**Biochemist:** How does a small protein grip a surface where charged arginines, which water solvates well, sit among aromatic rings and exposed backbone? That is the problem at this site on DaaF, the F1845 fimbrial adhesin operon regulatory protein of Escherichia coli.

The target sequence is: MKINKLTLNERKNDILSYFGEINAPCRTSEVAEHLGVSAYQARHYLQCLEKEGKIKRSPVRRGASTLWEISSIPP

The starting design, an 82-residue minibinder, is: SNFSEKEIDRLSAKLIAAAIESRRQGSPEAARAAFLGFSEKEQNAVVDNYDDQLDRAKRRGDKEAVAALDLIEAVFPSLALQ

Structure prediction before any mutation:
């Protein structure tokens, strides 16, 4: 069993719990701070959740940071 | 982040230039070194604004910058182990 696979699933679940608690969009770096990981690693986890349909990211706006939030589509 | 749009653009340009060098060398080390040389706050700003920078590069037709940004995103999962 790969340590990276177990860590990925645990981090994804942690992120979903976090969003459930704050009930608000947040930046990649804010998720990173919650998890205690680098911002780039948090981005990787968020992209995985986005592909699964569990979260969505804001539309790209000039000069704006990407925001993430729980998708309105049930898992 | 307290960084202005101009400062975020400067940081991103520095990282893109390093990633261009990484592509030329066939090694991720230039891009890795540039990113790790940023402070934590600078790293946060660059990552938070990655989508904007990629979209801008695509809109201006800058294929070299797009390839550099793709390298940055593809290479940096390995930095998660640090």
């Amino acid at each position: 069993m790969k340590i990276n696979k177990l860590t990925l699933n645990e981090r994804k679940n942690d992120i979903l719990s976090y969003f459930g608690e704050i009930n608000a969009p947040c930046r990649t770096s804010e998720v990173a701070e919650h998890l205690g990981v680098s911002a780039y690693q948090a981005r990787h986890y968020l992209q995985c959740l986005e592909k699964e349909g569990k979260i969505k990211r804001s539309p790209v706006r000039r000069g704006a940071s990407t925001l993430w939030e729980i998708s309105s589509i049930p898992p | 982040s307290n960084f202005s749009e101009k400062e975020i653009d400067r940081l991103s340009a520095k990282l893109i230039a390093a990633a261009i060098e990484s592509r030329r060398q066939g090694s991720p080390e230039a891009a890795r070194a540039a990113f790790l040389g940023f402070s934590e706050k600078e790293q946060n700003a660059v990552v938070d604004n990655y989508d904007d920078q990629l979209d801008r590069a695509k809109r201006r037709g800058d294929k070299e910058a797009v390839a550099a940004l793709d390298l940055i995103e593809a290479v940096f999962p390995s930095l998660a182990l640090q």

**Structural biologist:** All the structures and binding outcomes here are computed, not measured. The binder's third helix lies against target residues including Arg27, Ser29, Arg43 and Arg62, while its fourth reaches Tyr40, Gln41, Arg43 and Gln47. Each variant is compared with the parent, the best design so far.

**Biochemist:** What does tyrosine in place of the binder's Asp48, in helix 3, do?

**Structural biologist:** Predicted affinity is lower, so Asp48 stays. The aspartate forms a salt bridge with target Arg27 and hydrogen bonds to Ser29 and the backbone of Thr28 and Ser29, while its own backbone bonds to that of target Thr66. Tyrosine rests against Thr28, Ser29 and Ala39 but makes none of those bonds. A bulky neutral ring seems a poor replacement for a compact carboxylate here.

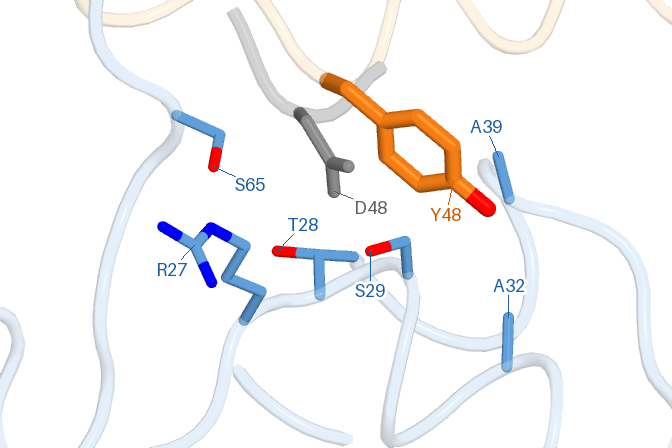
Tyrosine in place of binder Asp48 near target Arg27, Thr28, Ser29 and Ala39, with the old side chain gray, the new one orange and target residues blue. Dashes in these pictures mark polar contacts in a single prediction; only those that persist from model to model count as bonds in the text.

**Biochemist:** And tryptophan in place of Phe76, in helix 4?

**Structural biologist:** That is expected to enhance affinity, and the variant becomes the parent. Phenylalanine touches target Tyr40, whereas tryptophan reaches Arg43 too, although binder Tyr50 draws away from that arginine. The larger indole plausibly offers more surface to both an aromatic ring and a cation.

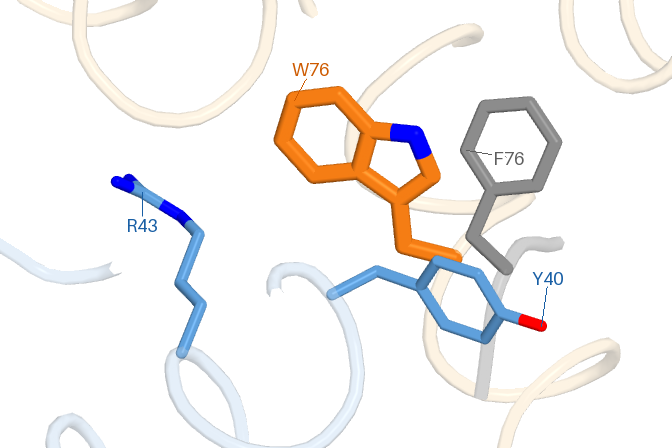
Tryptophan in place of binder Phe76, with target Tyr40 and Arg43.

**Biochemist:** What about aspartate in place of Tyr50 and tyrosine in place of Asp52, both in helix 3?

**Structural biologist:** Together they are predicted to destabilize the complex, and neither is kept. Asp50 gains a salt bridge to target Arg43, but binder Trp76 loses its contact there. Tyr52 lies against target Val60 and Arg62, without the aspartate's hydrogen bond to the Gly63 backbone. Either loss might outweigh the new ion pair.

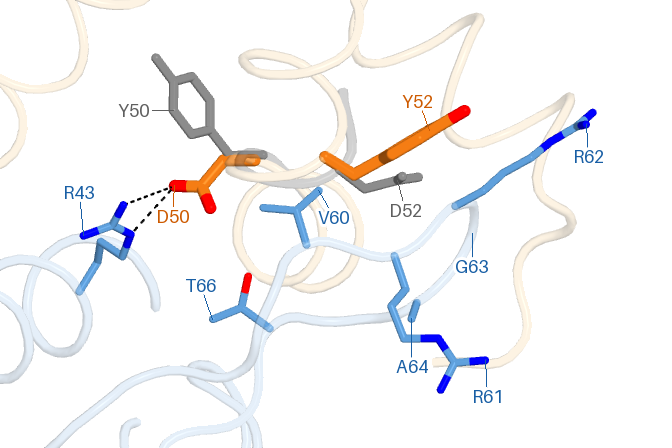
Aspartate in place of binder Tyr50 and tyrosine in place of Asp52, with target Arg43, Val60, Arg62 and Gly63.

**Biochemist:** Suppose there is lysine in place of Glu40, in helix 3, and phenylalanine in place of Ser78, in helix 4?

**Structural biologist:** Predicted affinity is essentially unchanged, and the parent stands. Neither position holds a lasting contact with the target before or after, which may be why even a charge reversal is tolerated.

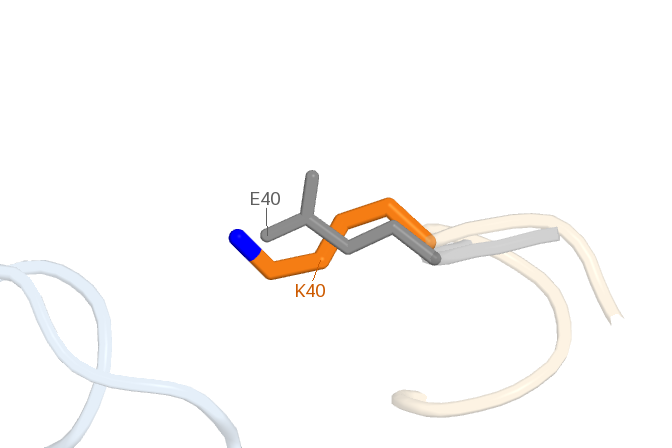
Lysine in place of binder Glu40, with no target residue near enough to draw.

**Biochemist:** How about arginine in place of Ile20, in helix 1, with aspartate in place of Glu73, in helix 4?

**Structural biologist:** Expected affinity is about the same, so neither carries forward. Position 20 stays off the interface. The shorter Asp73 keeps the salt bridge to target Arg43 but drops the hydrogen bond to Gln47, suggesting that this bond is dispensable here.

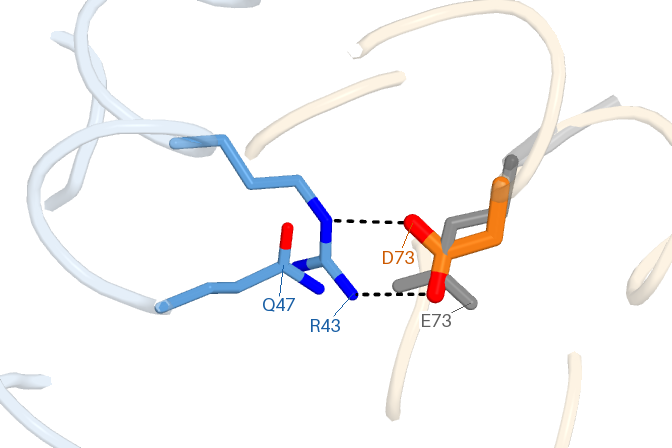
Aspartate in place of binder Glu73, with target Arg43 and Gln47.

**Biochemist:** In helix 3, what comes of histidine in place of Asn49 and glutamate in place of Tyr50?

**Structural biologist:** The complex is predicted to be about as stable, and the parent remains. Asn49 hydrogen bonds to target Ser65, while histidine bonds to the Gly63 backbone and touches Ala64 and Ser65. Glu50 pairs with target Arg43. Again, a variant that adds an acid beside this arginine shows no net gain, perhaps because binder Asp51 and Glu73 already engage it.

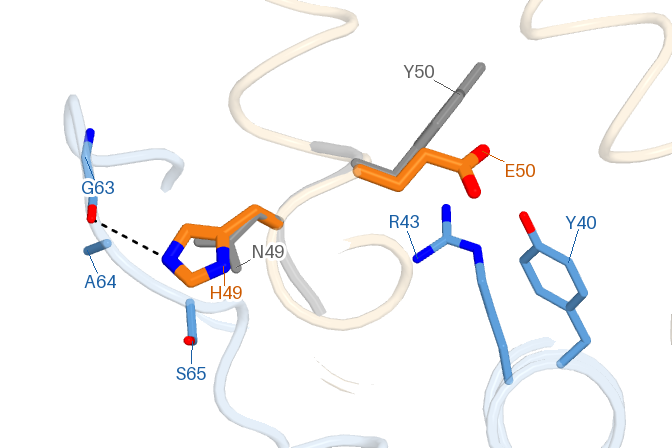
Histidine in place of binder Asn49 and glutamate in place of Tyr50, with target Arg43, Gly63, Ala64 and Ser65.

**Biochemist:** Take glutamate in place of Asp9 and isoleucine in place of Lys14, in helix 1, plus lysine in place of Glu40.

**Structural biologist:** Predicted affinity hardly moves, and none is retained. The helix 1 positions have no stable target partner, and Lys40 only grazes target Val37. Helix 4 gains some contacts and loses others, with no evident net benefit.

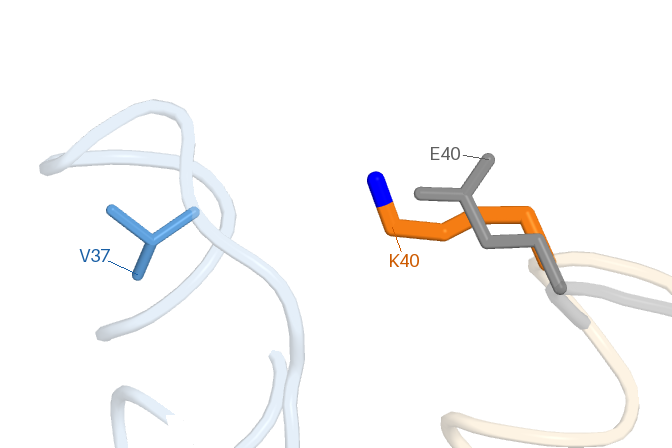
Lysine in place of binder Glu40, with target Val37.

**Biochemist:** What does glutamate in place of Asp52 do alone?

**Structural biologist:** It leaves expected affinity much as it is, so Asp52 stays. The longer acid preserves the contact with target Arg62 and the hydrogen bond to the Gly63 backbone, and also reaches Val60. Either carboxylate appears to suit this loop.

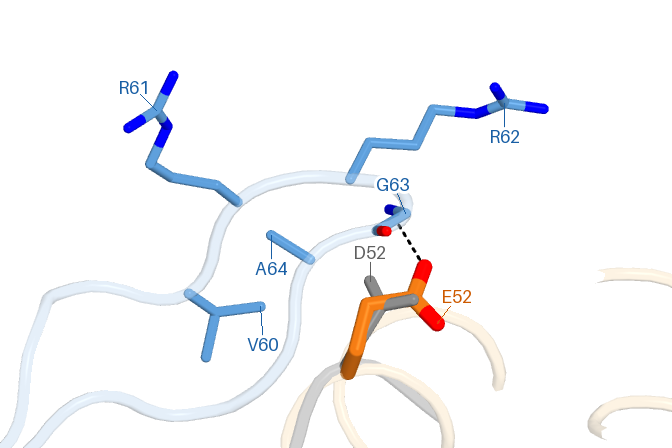
Glutamate in place of binder Asp52, with target Val60, Arg62 and Gly63.

**Biochemist:** And aspartate in place of Glu73 with phenylalanine in place of Trp76?

**Structural biologist:** This pair is expected to reduce affinity, and the parent is kept. Asp73 still pairs with target Arg43 but loses Gln47, and Phe76 touches target Tyr40 but not Arg43. The earlier variants point toward the smaller ring as the cause, though this one cannot separate the substitutions.

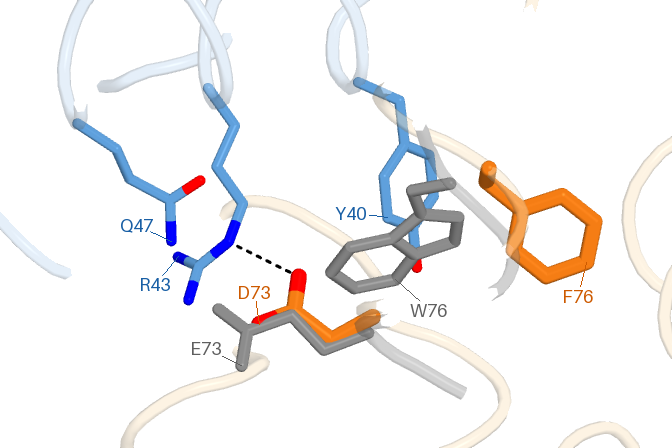
Aspartate in place of binder Glu73 and phenylalanine in place of Trp76, with target Tyr40, Arg43 and Gln47.

**Biochemist:** Further along helix 4, what of asparagine in place of Leu79 and valine in place of Ala80?

**Structural biologist:** Predicted affinity is similar, and neither is adopted. Asparagine gives up most of leucine's contact with target Tyr40, while valine adds His44 to alanine's target partners, Tyr40 and Gln41. The loss and gain may cancel.

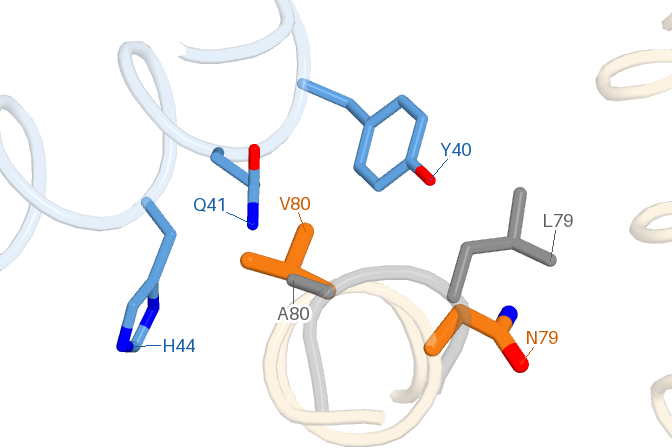
Asparagine in place of binder Leu79 and valine in place of Ala80, with target Tyr40, Gln41 and His44.

**Biochemist:** Consider serine in place of Ala13, glutamate in place of Leu54 and leucine in place of Pro77, in helices 1, 3 and 4 respectively.

**Structural biologist:** These are predicted to stabilize the complex, and all three enter the parent. Leu77 settles against target His44, where proline has no consistent contact, and positions 13 and 54 remain off the interface. Leucine offers nonpolar surface and generally suits a helix better than proline, so it is a plausible contributor, but no variant isolates it.

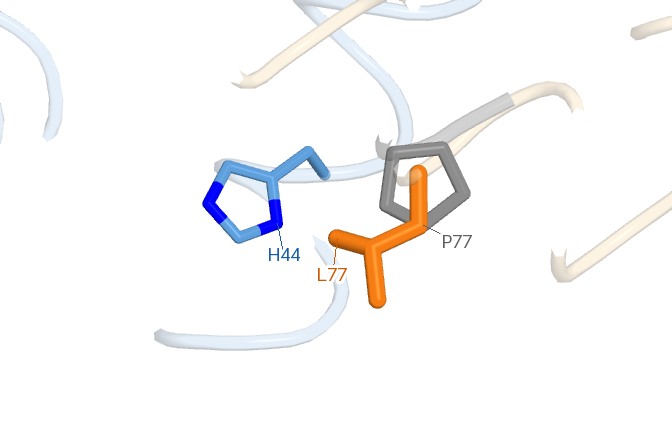
Leucine in place of binder Pro77, with target His44.

**Biochemist:** On this parent, what does tyrosine in place of Asp48 do?

**Structural biologist:** Predicted affinity is far lower, and aspartate is retained. Tyrosine again leans on target Thr28, Ser29 and Ala39, sacrificing the Arg27 salt bridge and the hydrogen bonds to Thr28, Ser29 and Thr66. A penalty from the same lone substitution in two parents suggests that this polar network matters.

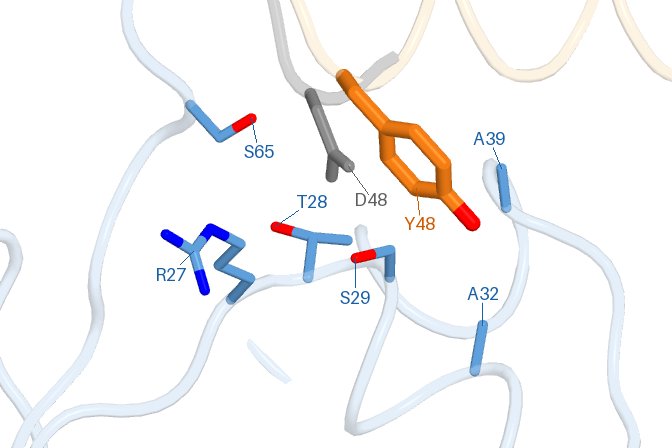
Tyrosine in place of binder Asp48, with target Arg27, Thr28, Ser29 and Ala39.

**Biochemist:** What about leucine in place of Ala80?

**Structural biologist:** No appreciable change in affinity is expected, so alanine stays. Both side chains touch target Tyr40, Gln41 and His44, and with Leu80 present, binder Leu77 loses His44. The extra bulk seems mostly to redistribute contact.

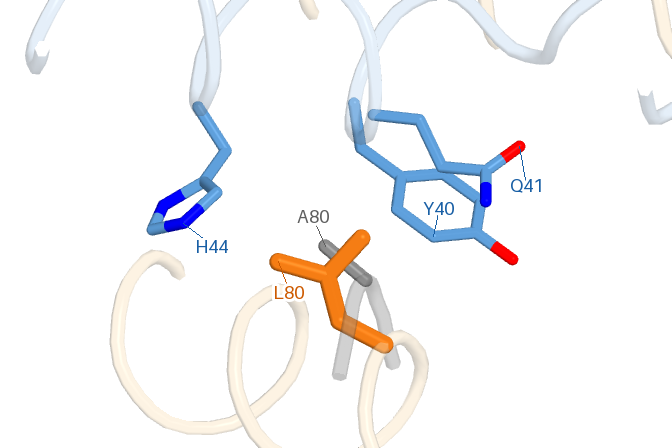
Leucine in place of binder Ala80, with target Tyr40, Gln41 and His44.

**Biochemist:** And threonine in place of Glu73?

**Structural biologist:** Predicted affinity stays about level, and the parent keeps glutamate. Threonine only brushes target Arg43, losing both that salt bridge and the hydrogen bond to Gln47. Those bonds apparently add little, possibly because they barely repay the cost of taking the groups out of water.

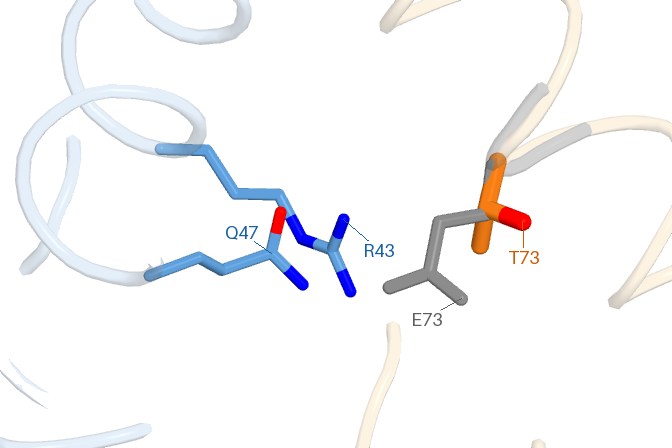
Threonine in place of binder Glu73, with target Arg43 and Gln47.

**Biochemist:** How does this parent respond to aspartate in place of Glu73 and phenylalanine in place of Trp76?

**Structural biologist:** This time the predicted stability of the complex is about the same, and the parent stands. Asp73 keeps target Arg43 and loses Gln47 as before, but Phe76 now retains Arg43 and loses Tyr40. Binder Leu77 might make the larger ring less necessary, though the contacts do not settle why the two parents differ.

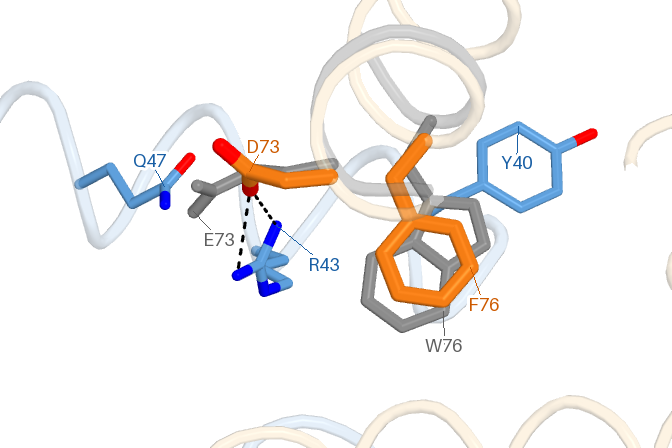
Aspartate in place of binder Glu73 and phenylalanine in place of Trp76, beside target Tyr40, Arg43 and Gln47.

**Biochemist:** What of phenylalanine in place of Ser12, in helix 1, with lysine in place of Glu40?

**Structural biologist:** Predicted affinity is slightly higher, and both carry forward. Neither position engages the target steadily, before or after. Elsewhere, binder Asn49 gains a hydrogen bond to target Ser65 while other contacts fade, so the interface offers no clear explanation for the small gain.

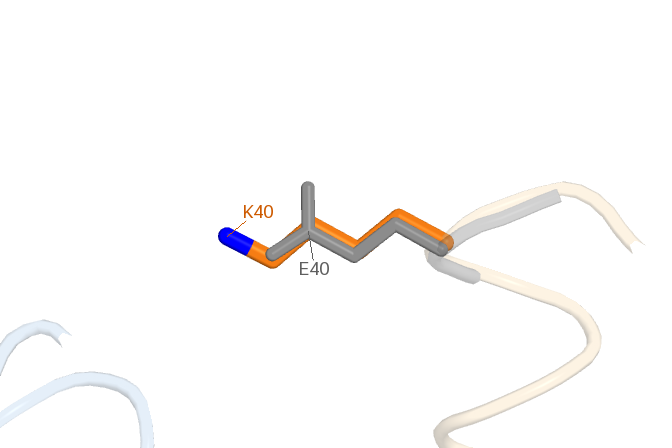
Lysine in place of binder Glu40, with no target residue within drawing range.

**Biochemist:** Which design is best overall, then?

**Structural biologist:** That last variant, which differs from the start by Phe12, Ser13, Lys40, Glu54, Trp76 and Leu77. Its predicted affinity is far higher than the starting design's, and its interface is modelled with confidence.

Its sequence is: SNFSEKEIDRLFSKLIAAAIESRRQGSPEAARAAFLGFSKKEQNAVVDNYDDQEDRAKRRGDKEAVAALDLIEAVWLSLALQ

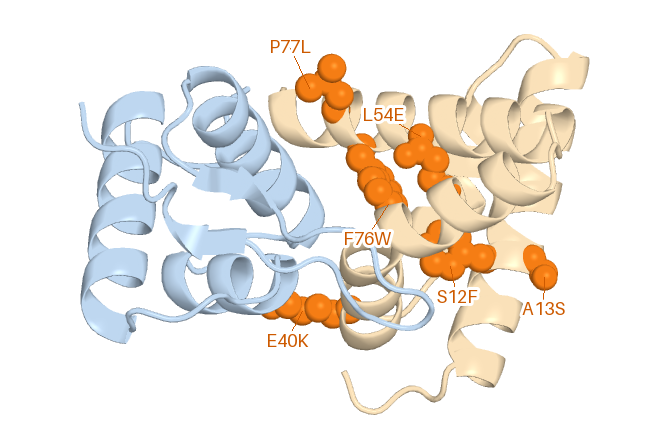
The whole final complex, with the target pale blue, the binder pale orange and the side chains that differ from the start as orange spheres.

**Biochemist:** So what does this target want from a binder?

**Structural biologist:** The predictions favor an acidic face on helix 3, above all Asp48 against target Arg27, Thr28 and Ser29. At binder position 52, either acid serves the target's Arg62 and Gly63. Binder Asp51 bridges target Arg43 and Arg57, and binder Val47 supplies nonpolar contact, though neither is varied.

On helix 4, they favor aromatic and nonpolar side chains: tryptophan at 76 against target Tyr40 and Arg43, although its advantage may depend on the parent, and probably leucine at 77 against target His44. Alanine suffices at binder position 80, and position 73 need not be acidic.

They argue against tyrosine at 48, and against combining aspartate at 50 with tyrosine at 52. Nor do they reward simply adding acids around target Arg43, since a salt bridge can come or go there with little change in predicted affinity.